Target, beta-lactamase-like protein 2 homolog: MAAVIPVVTKLSSRIIRILGCNPGPMTLQGTNTYILGTGKRRILLDTGEGNTPQYVNSLKAVLHNEGCTLSHIFLSHWHNDHVGGVKDVLDLINYTSDCEIWKHPRKEANGKISNEDIKINQFQDGQEFAVEGATLRIIHTPGHTTDHCVFLLLEENAIFSADCILGEGTAVFEDLHDYMNSLEIILGLQPTVVYPGHGNVVHHPQEKIQYYIEHRNEREMQILSTLRDNPCQIFTEMDLVRLIYRDTPEKMWRAAAYNVNHHLLKLLKEKRVKQIENMWQITDPCKM

Starting design, an 88-residue minibinder: MDLDSDDMSEKIIDLFAELLDLYEELKKDRKSPGISSELSTMFQLVIDNYVFYMDDGDDDDHEEVLKKLIKQLIKKFKEKREELKEKR

Backbone model:
Amino acid sequence: MAAVIPVVTKLSSRIIRILGCNPGPMTLQGTNTYILGTGKRRILLDTGEGNTPQYVNSLKAVLHNEGCTLSHIFLSHWHNDHVGGVKDVLDLINYTSDCEIWKHPRKEANGKISNEDIKINQFQDGQEFAVEGATLRIIHTPGHTTDHCVFLLLEENAIFSADCILGEGTAVFEDLHDYMNSLEIILGLQPTVVYPGHGNVVHHPQEKIQYYIEHRNEREMQILSTLRDNPCQIFTEMDLVRLIYRDTPEKMWRAAAYNVNHHLLKLLKEKRVKQIENMWQITDPCKM
Amino acid sequence: MDLDSDDMSEKIIDLFAELLDLYEELKKDRKSPGISSELSTMFQLVIDNYVFYMDDGDDDDHEEVLKKLIKQLIKKFKEKREELKEKR
Repeated sequence: MAAVIPVVTKLSSRIIRILGCNPGPMTLQGTNTYILGTGKRRILLDTGEGNTPQYVNSLKAVLHNEGCTLSHIFLSHWHNDHVGGVKDVLDLINYTSDCEIWKHPRKEANGKISNEDIKINQFQDGQEFAVEGATLRIIHTPGHTTDHCVFLLLEENAIFSADCILGEGTAVFEDLHDYMNSLEIILGLQPTVVYPGHGNVVHHPQEKIQYYIEHRNEREMQILSTLRDNPCQIFTEMDLVRLIYRDTPEKMWRAAAYNVNHHLLKLLKEKRVKQIENMWQITDPCKM
Repeated sequence: MDLDSDDMSEKIIDLFAELLDLYEELKKDRKSPGISSELSTMFQLVIDNYVFYMDDGDDDDHEEVLKKLIKQLIKKFKEKREELKEKR
């Protein structure tokens, strides 16, 4: 059964989750935003997609009931369902607040935040921030997007994973190599719990992260083994699909080819395969 | 009962094939700025979840969500195709 997530949930003494009230196929129950800390000045993680009065009213009610305001807004990455509400949140707390906005820079032209009136400070990997009751370490975890970060809450050994790890389903990515490397980094931190950007709380993060890594590695190994077993052959993506997915209905082979391409681009970046026009071969052919 | 139209693989396969045809048609159009990053991201989401579904094949709720996503994306690609025809 699909989980019903309340609009506001107190997840611990220092964590309040507020849904962005923007449910959809890409956002599941809506974007998860989080208020962190126990004092009068707290940190907000992400802002939803903007122009969402129900979200603004929910955030306002939480700030009032907690007797607090925001000292920081952290933006996990450039996607609109995470950065889109920045102006609405600043309006809510009055722009004259000393609230700082922080984000890892996006170098690509698509996804740059172009509001000249809003100063956005740049995260550094490993940077730490503290408010009463919450200490967060910023970890640059590219892959979903190049600017993507997760946040480690030191007091609970909890990771706010944004869109690197979701509560349900699989995440999309711009770069599979970086995405897989970022999953390994997160796994190595051994979080006790993961609070995702979408979906429900991940209570067994080790098992979920390991499953995602193993699932993709298994498919990648099939591709790599096919190339290594035929080191002098040059393959198209569809040649690989025909061998690896031979038990899959042929109608599905075009989808499989896109997935095979993701893995081949990763392997190319790692210099384990080479590309010859639109075809592929193991690096160092005929070595065995 | 095994070849019923409620066999999720076959019905979802037909929807997916239609989506792929539309995507490839739109990518070949060199006179447009191409497919927006939002649509490309939705397409990648569909591809990744469909491949994941093919490997596990175990959840009717997952298939139902995936079918809805595919249908929504087909509609968006058809709208983009009509938009490009109007520009010519």

The binder's first two helices lie against the target's helices around Tyr211 to Arg219 and Lys251 to His262, and against loops carrying Met26, Thr170 and Val172. All structures and binding effects here are computed predictions, not measurements. Each candidate makes substitutions in the parent, the best binder so far.

Problem: What happens with Met42 to Gln in helix 2 and Asp55 to Asn in the following loop?

Solution: The modelled interaction gets weaker, and the parent stays. Met42 packed on target Met26, while Asp55 lay against target His215 and formed a salt bridge with Arg219. Losing a hydrophobic side chain or a charge could each matter, but the candidate has no reliable pose to inspect.

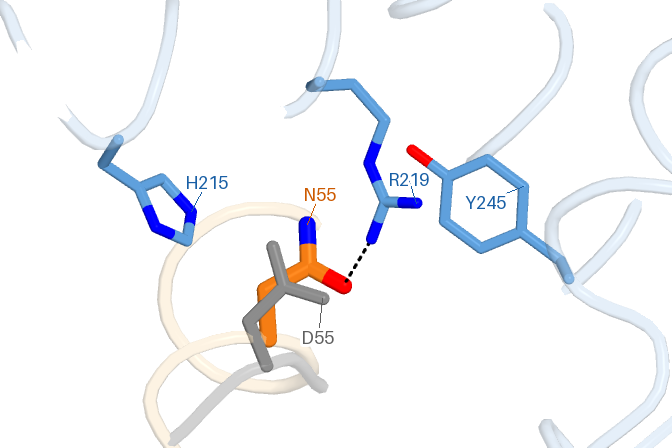
Asp55 to Asn near target His215, Arg219 and Tyr245, with the old side chain gray, the new one orange and target residues blue. Throughout, dashed lines are the polar contacts of just the one model drawn; only those that persist from model to model count as bonds in the text.

Problem: How does Ser37 to Tyr in helix 2 fare with Gln72 to Met in helix 3?

Solution: The modelled interaction gets stronger, and this candidate becomes the parent. Ser37 had no lasting contact, whereas tyrosine reaches target Trp78, His79 and Glu174, hydrogen bonding to the last two. Met72 rests on target Pro25, which glutamine only grazed. Both plausibly help, though their shares are unknown.

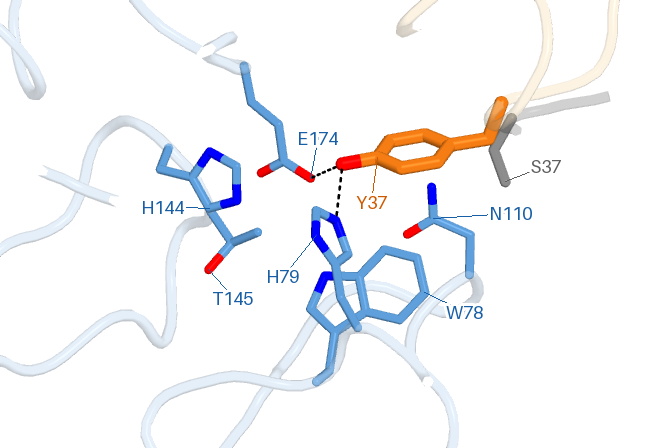
Ser37 to Tyr, with target Trp78, His79 and Glu174.

Problem: What does Ala17 to Ser do in helix 1?

Solution: The modelled interaction is essentially unchanged, so the parent stays. Alanine had no consistent contact, and serine's added hydroxyl only brings it to the edge of target Arg254.

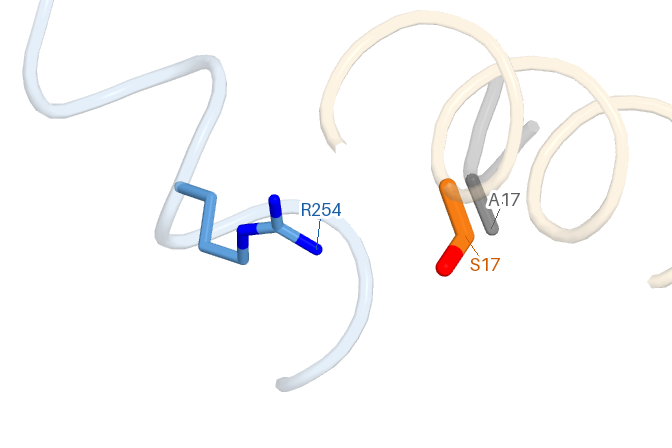
Ala17 to Ser beside target Arg254.

Problem: What follows from Asn49 to Pro in helix 2?

Solution: The modelled interaction gets much weaker, and proline is dropped. Both residues merely brush target Thr170. Proline lacks the backbone NH that a helix needs, so distortion is the likely cause. Farther along that helix, Tyr37 loses its packing on target His79.

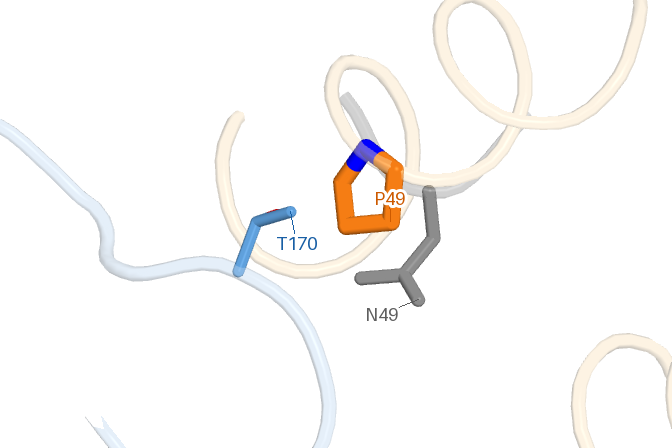
Asn49 to Pro beside target Thr170.

Problem: What about Asp21 to Ser in helix 1 with Gln44 to Met in helix 2?

Solution: The pair weakens the modelled interaction and is not kept. Asp21's salt bridge to target Arg254 disappears. Gln44 packed on target Val172 and hydrogen bonded to His262 and the Phe173 backbone; methionine touches all three but makes neither bond. Either polar loss could be responsible.

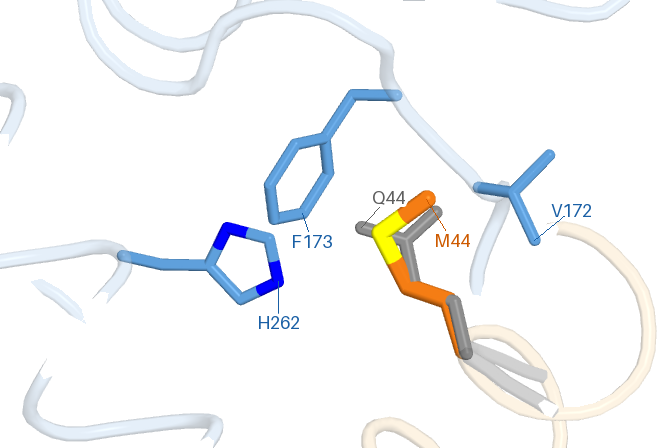
Gln44 to Met, with target Val172, Phe173 and His262.

Problem: How do Gln44 to Ile and Ile47 to His, both in helix 2, compare with the parent?

Solution: The modelled interaction is far weaker, and the parent stays. With no dependable pose, the explanation is tentative. Isoleucine cannot supply Gln44's hydrogen bonds, and histidine puts a polar ring where Ile47 packed on target Ala255.

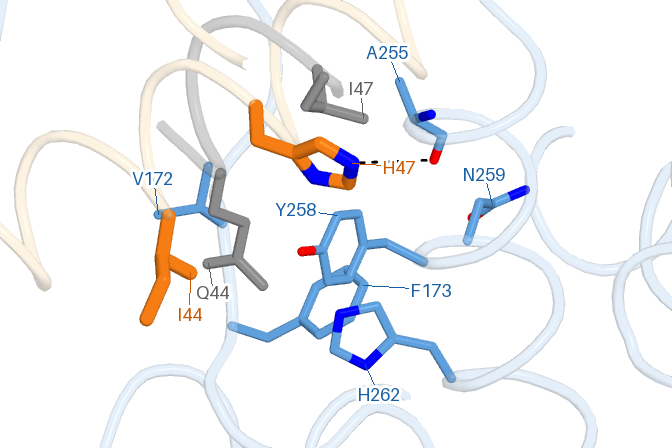
Ile47 to His and Gln44 to Ile, with target Val172, Phe173, Ala255 and His262.

Problem: What comes of Gln44 to Asp with Tyr53 to Ala in helix 2?

Solution: These substitutions greatly weaken the modelled interaction and are discarded. The shorter aspartate loses both of glutamine's hydrogen bonds and scarcely reaches target Val172. Alanine gives up Tyr53's packing on target Gly169 and Thr170. Every replacement of Gln44 has fared worse, though always alongside another substitution.

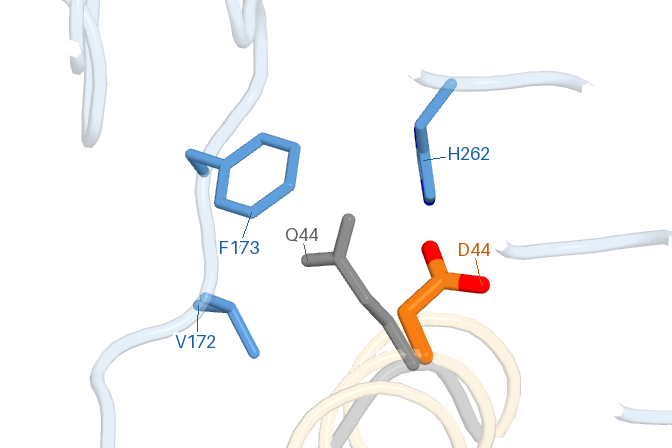
Gln44 to Asp, with target Val172, Phe173 and His262.

Problem: What is the effect of Glu24 to Gln in helix 1 with Asp61 to Gly in helix 3?

Solution: The modelled interaction gets weaker, leaving the parent in place. Glutamate and glutamine both just skim target Arg254 and Tyr258, but glutamine has no charge to attract the arginine. Glycine loses Asp61's contact with target Met1 and may also loosen its helix.

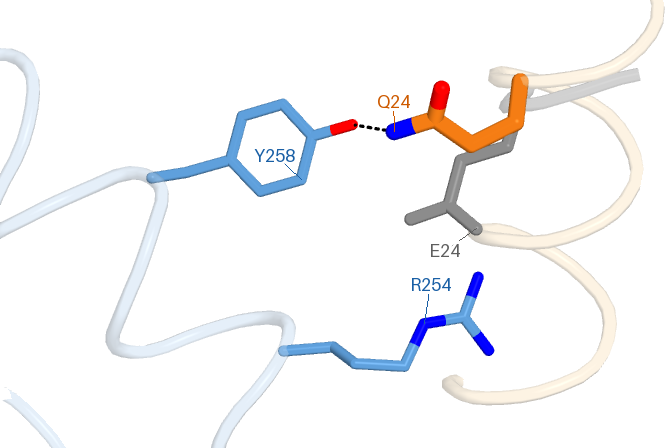
Glu24 to Gln near target Arg254 and Tyr258.

Problem: And Glu24 to Val alone?

Solution: The modelled interaction weakens sharply, so Glu24 stays. Valine keeps a faint contact with target Arg254 and loses the one with Tyr258, too little change to explain the drop. Lost attraction to the arginine would fit both replacements here, and valine's branching also suits helices poorly.

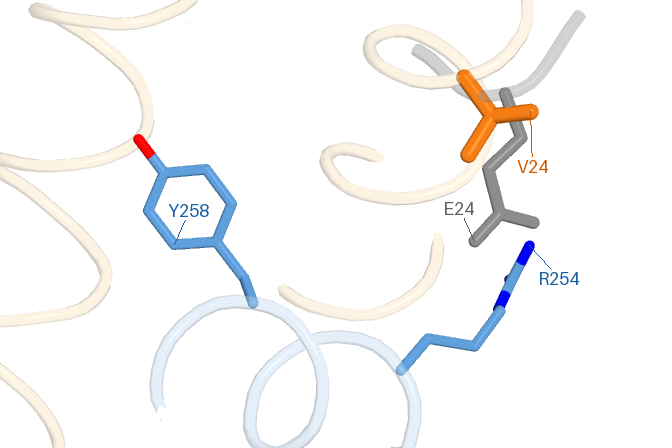
Glu24 to Val near target Arg254 and Tyr258.

Problem: What does Val51 to Phe do in helix 2?

Solution: It strengthens the modelled interaction and is carried forward in a new parent. Valine lay against target Asn259. Phenylalanine packs on target Tyr245, Ala255 and Ala256, and its backbone hydrogen bonds to His215. The larger ring appears to fill hydrophobic space that valine left open.

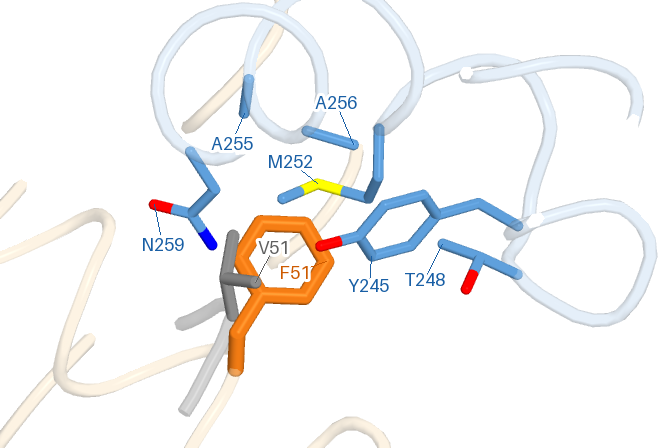
Val51 to Phe, with target Tyr245, Ala255, Ala256 and Asn259.

Problem: How does Thr41 to Met in helix 2 fare with Asp56 to Phe in the following loop?

Solution: The modelled interaction holds about level, and neither is kept. Light contacts become firmer ones, with Met41 on target Val172 and Phe56 on target Tyr211. Meanwhile Tyr23 loses target Tyr258 and Phe52 loses target Arg216, which may offset the gains.

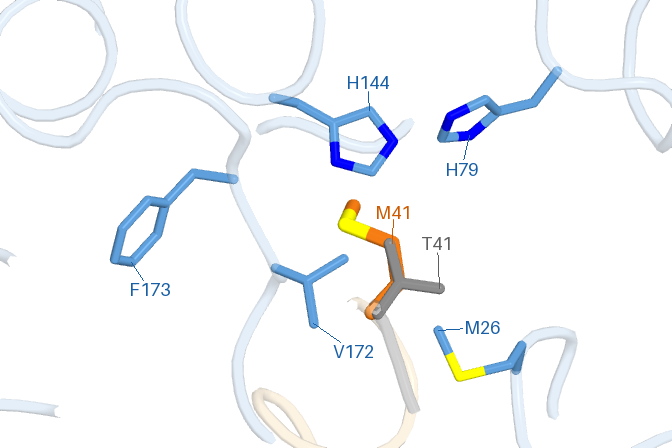
Thr41 to Met, with target Met26, Val172 and Phe173.

Problem: What happens with Asp55 to Tyr in that loop?

Solution: There is little change in the modelled interaction, and the parent stays. The salt bridge to target Arg219 gives way to packing and a hydrogen bond with the same arginine. This looks like an even trade, so a negative charge is apparently not essential here.

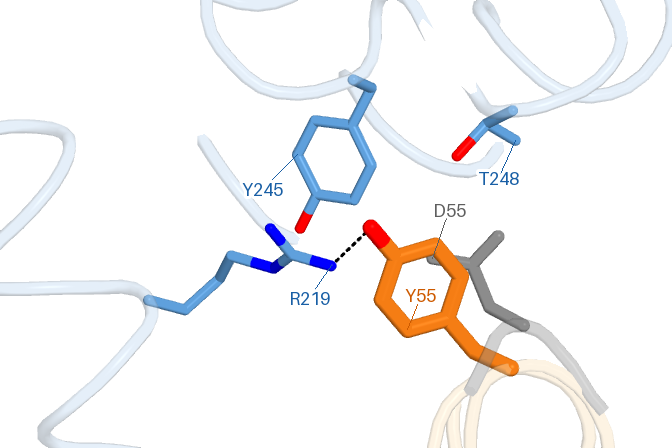
Asp55 to Tyr near target Arg219 and Tyr245.

Problem: What if Asp55 to Tyr is combined with Asp56 to Phe?

Solution: The modelled interaction again stays about the same, and both aspartates remain. Tyr55 trades target Arg219 for packing on His215 and Glu218, with a hydrogen bond to the glutamate. Phe56 settles on target Tyr211 and His215, which aspartate only grazed. The loop seems to accommodate several arrangements equally.

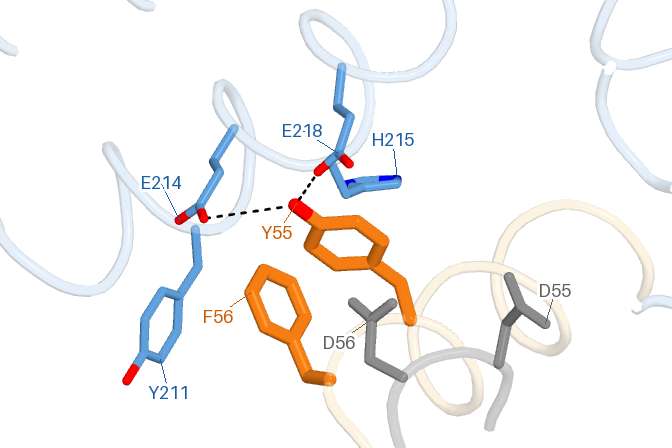
Asp55 to Tyr and Asp56 to Phe, with the old binder laid onto the new pose near target Tyr211, His215 and Glu218.

Problem: What does Asn49 to Asp do in helix 2?

Solution: It leaves the modelled interaction much as it was, and Asn49 stays. In this parent, asparagine hydrogen bonds to target Thr170; aspartate only brushes Gly169 and Thr170. That bond seems to matter little, consistent with proline's effect arising from the backbone.

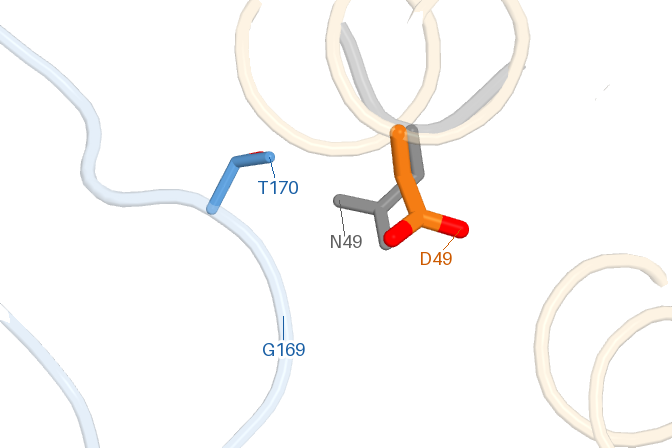
Asn49 to Asp beside target Gly169 and Thr170.

Problem: How do Tyr37 to Val and Phe52 to His fare in helix 2?

Solution: The modelled interaction gets weaker, and the parent stands. Valine retains target Trp78 but loses His79 and Glu174, hydrogen bonds included. The smaller, more polar histidine keeps target Thr170 and Tyr211 but loses Tyr212, His215 and Arg216. Either shrunken contact patch could account for the result.

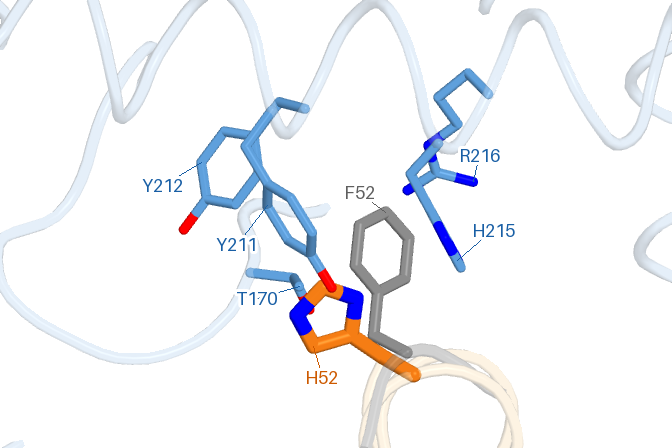
Phe52 to His, with target Thr170, Tyr211, Tyr212, His215 and Arg216.

Problem: What follows from Ile13 to Glu in helix 1 with Gly34 to Leu in the loop before helix 2?

Solution: The modelled interaction hardly shifts, and neither is adopted. Glutamate packs on target Lys251 and Met252 as isoleucine did and adds Pro249, but forms no salt bridge with the lysine. Neither residue at binder position 34 engages the target consistently.

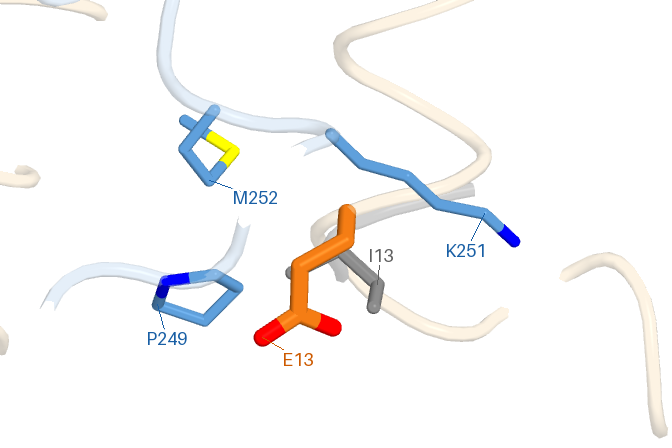
Ile13 to Glu, with target Pro249, Lys251 and Met252.

The best design carries Ser37 to Tyr, Val51 to Phe and Gln72 to Met. Its modelled interaction is far stronger than the starting design's, and its interface is predicted with confidence.

Final design: MDLDSDDMSEKIIDLFAELLDLYEELKKDRKSPGISYELSTMFQLVIDNYFFYMDDGDDDDHEEVLKKLIKMLIKKFKEKREELKEKR

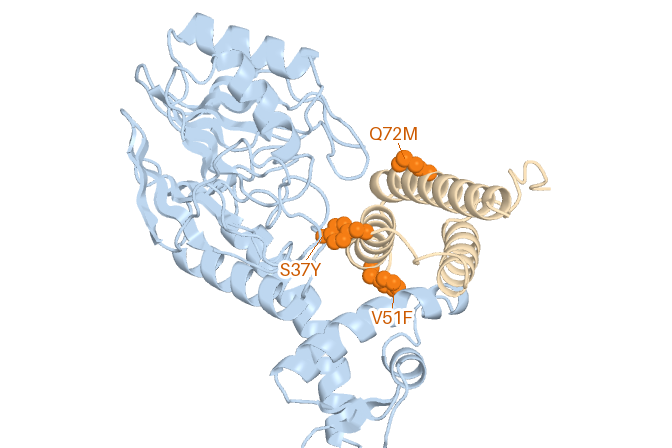
The final complex, with the target pale blue, the binder pale orange and the side chains that differ from the start as orange spheres.

Against this target, the predictions favor a helix 2 rich in aromatic side chains. The clearest case is Phe51, on the target's Tyr245, Ala255 and Ala256. Evidence from paired substitutions also supports Tyr37 at target Trp78, His79 and Glu174, Phe52 along target Tyr211 to Arg216, and Tyr53 at target Gly169. Hydrophobic Met42, Ile47 and Met72 complete the packing, while Gln44 appears to need both its reach and its hydrogen bonds to target Phe173 and His262.

The favored design also meets the target's positive charges with acids: Asp14 at Lys251, Asp21 and Glu24 at Arg254, and Asp48 at Arg216. Of these, only Glu24 is tested alone. Binder positions 13, 17, 34, 41, 55 and 56 accept some changes without predicted gain. The predictions argue against proline within helix 2, removing the charge at position 24, and combinations that replace Gln44 or shrink the aromatic contacts.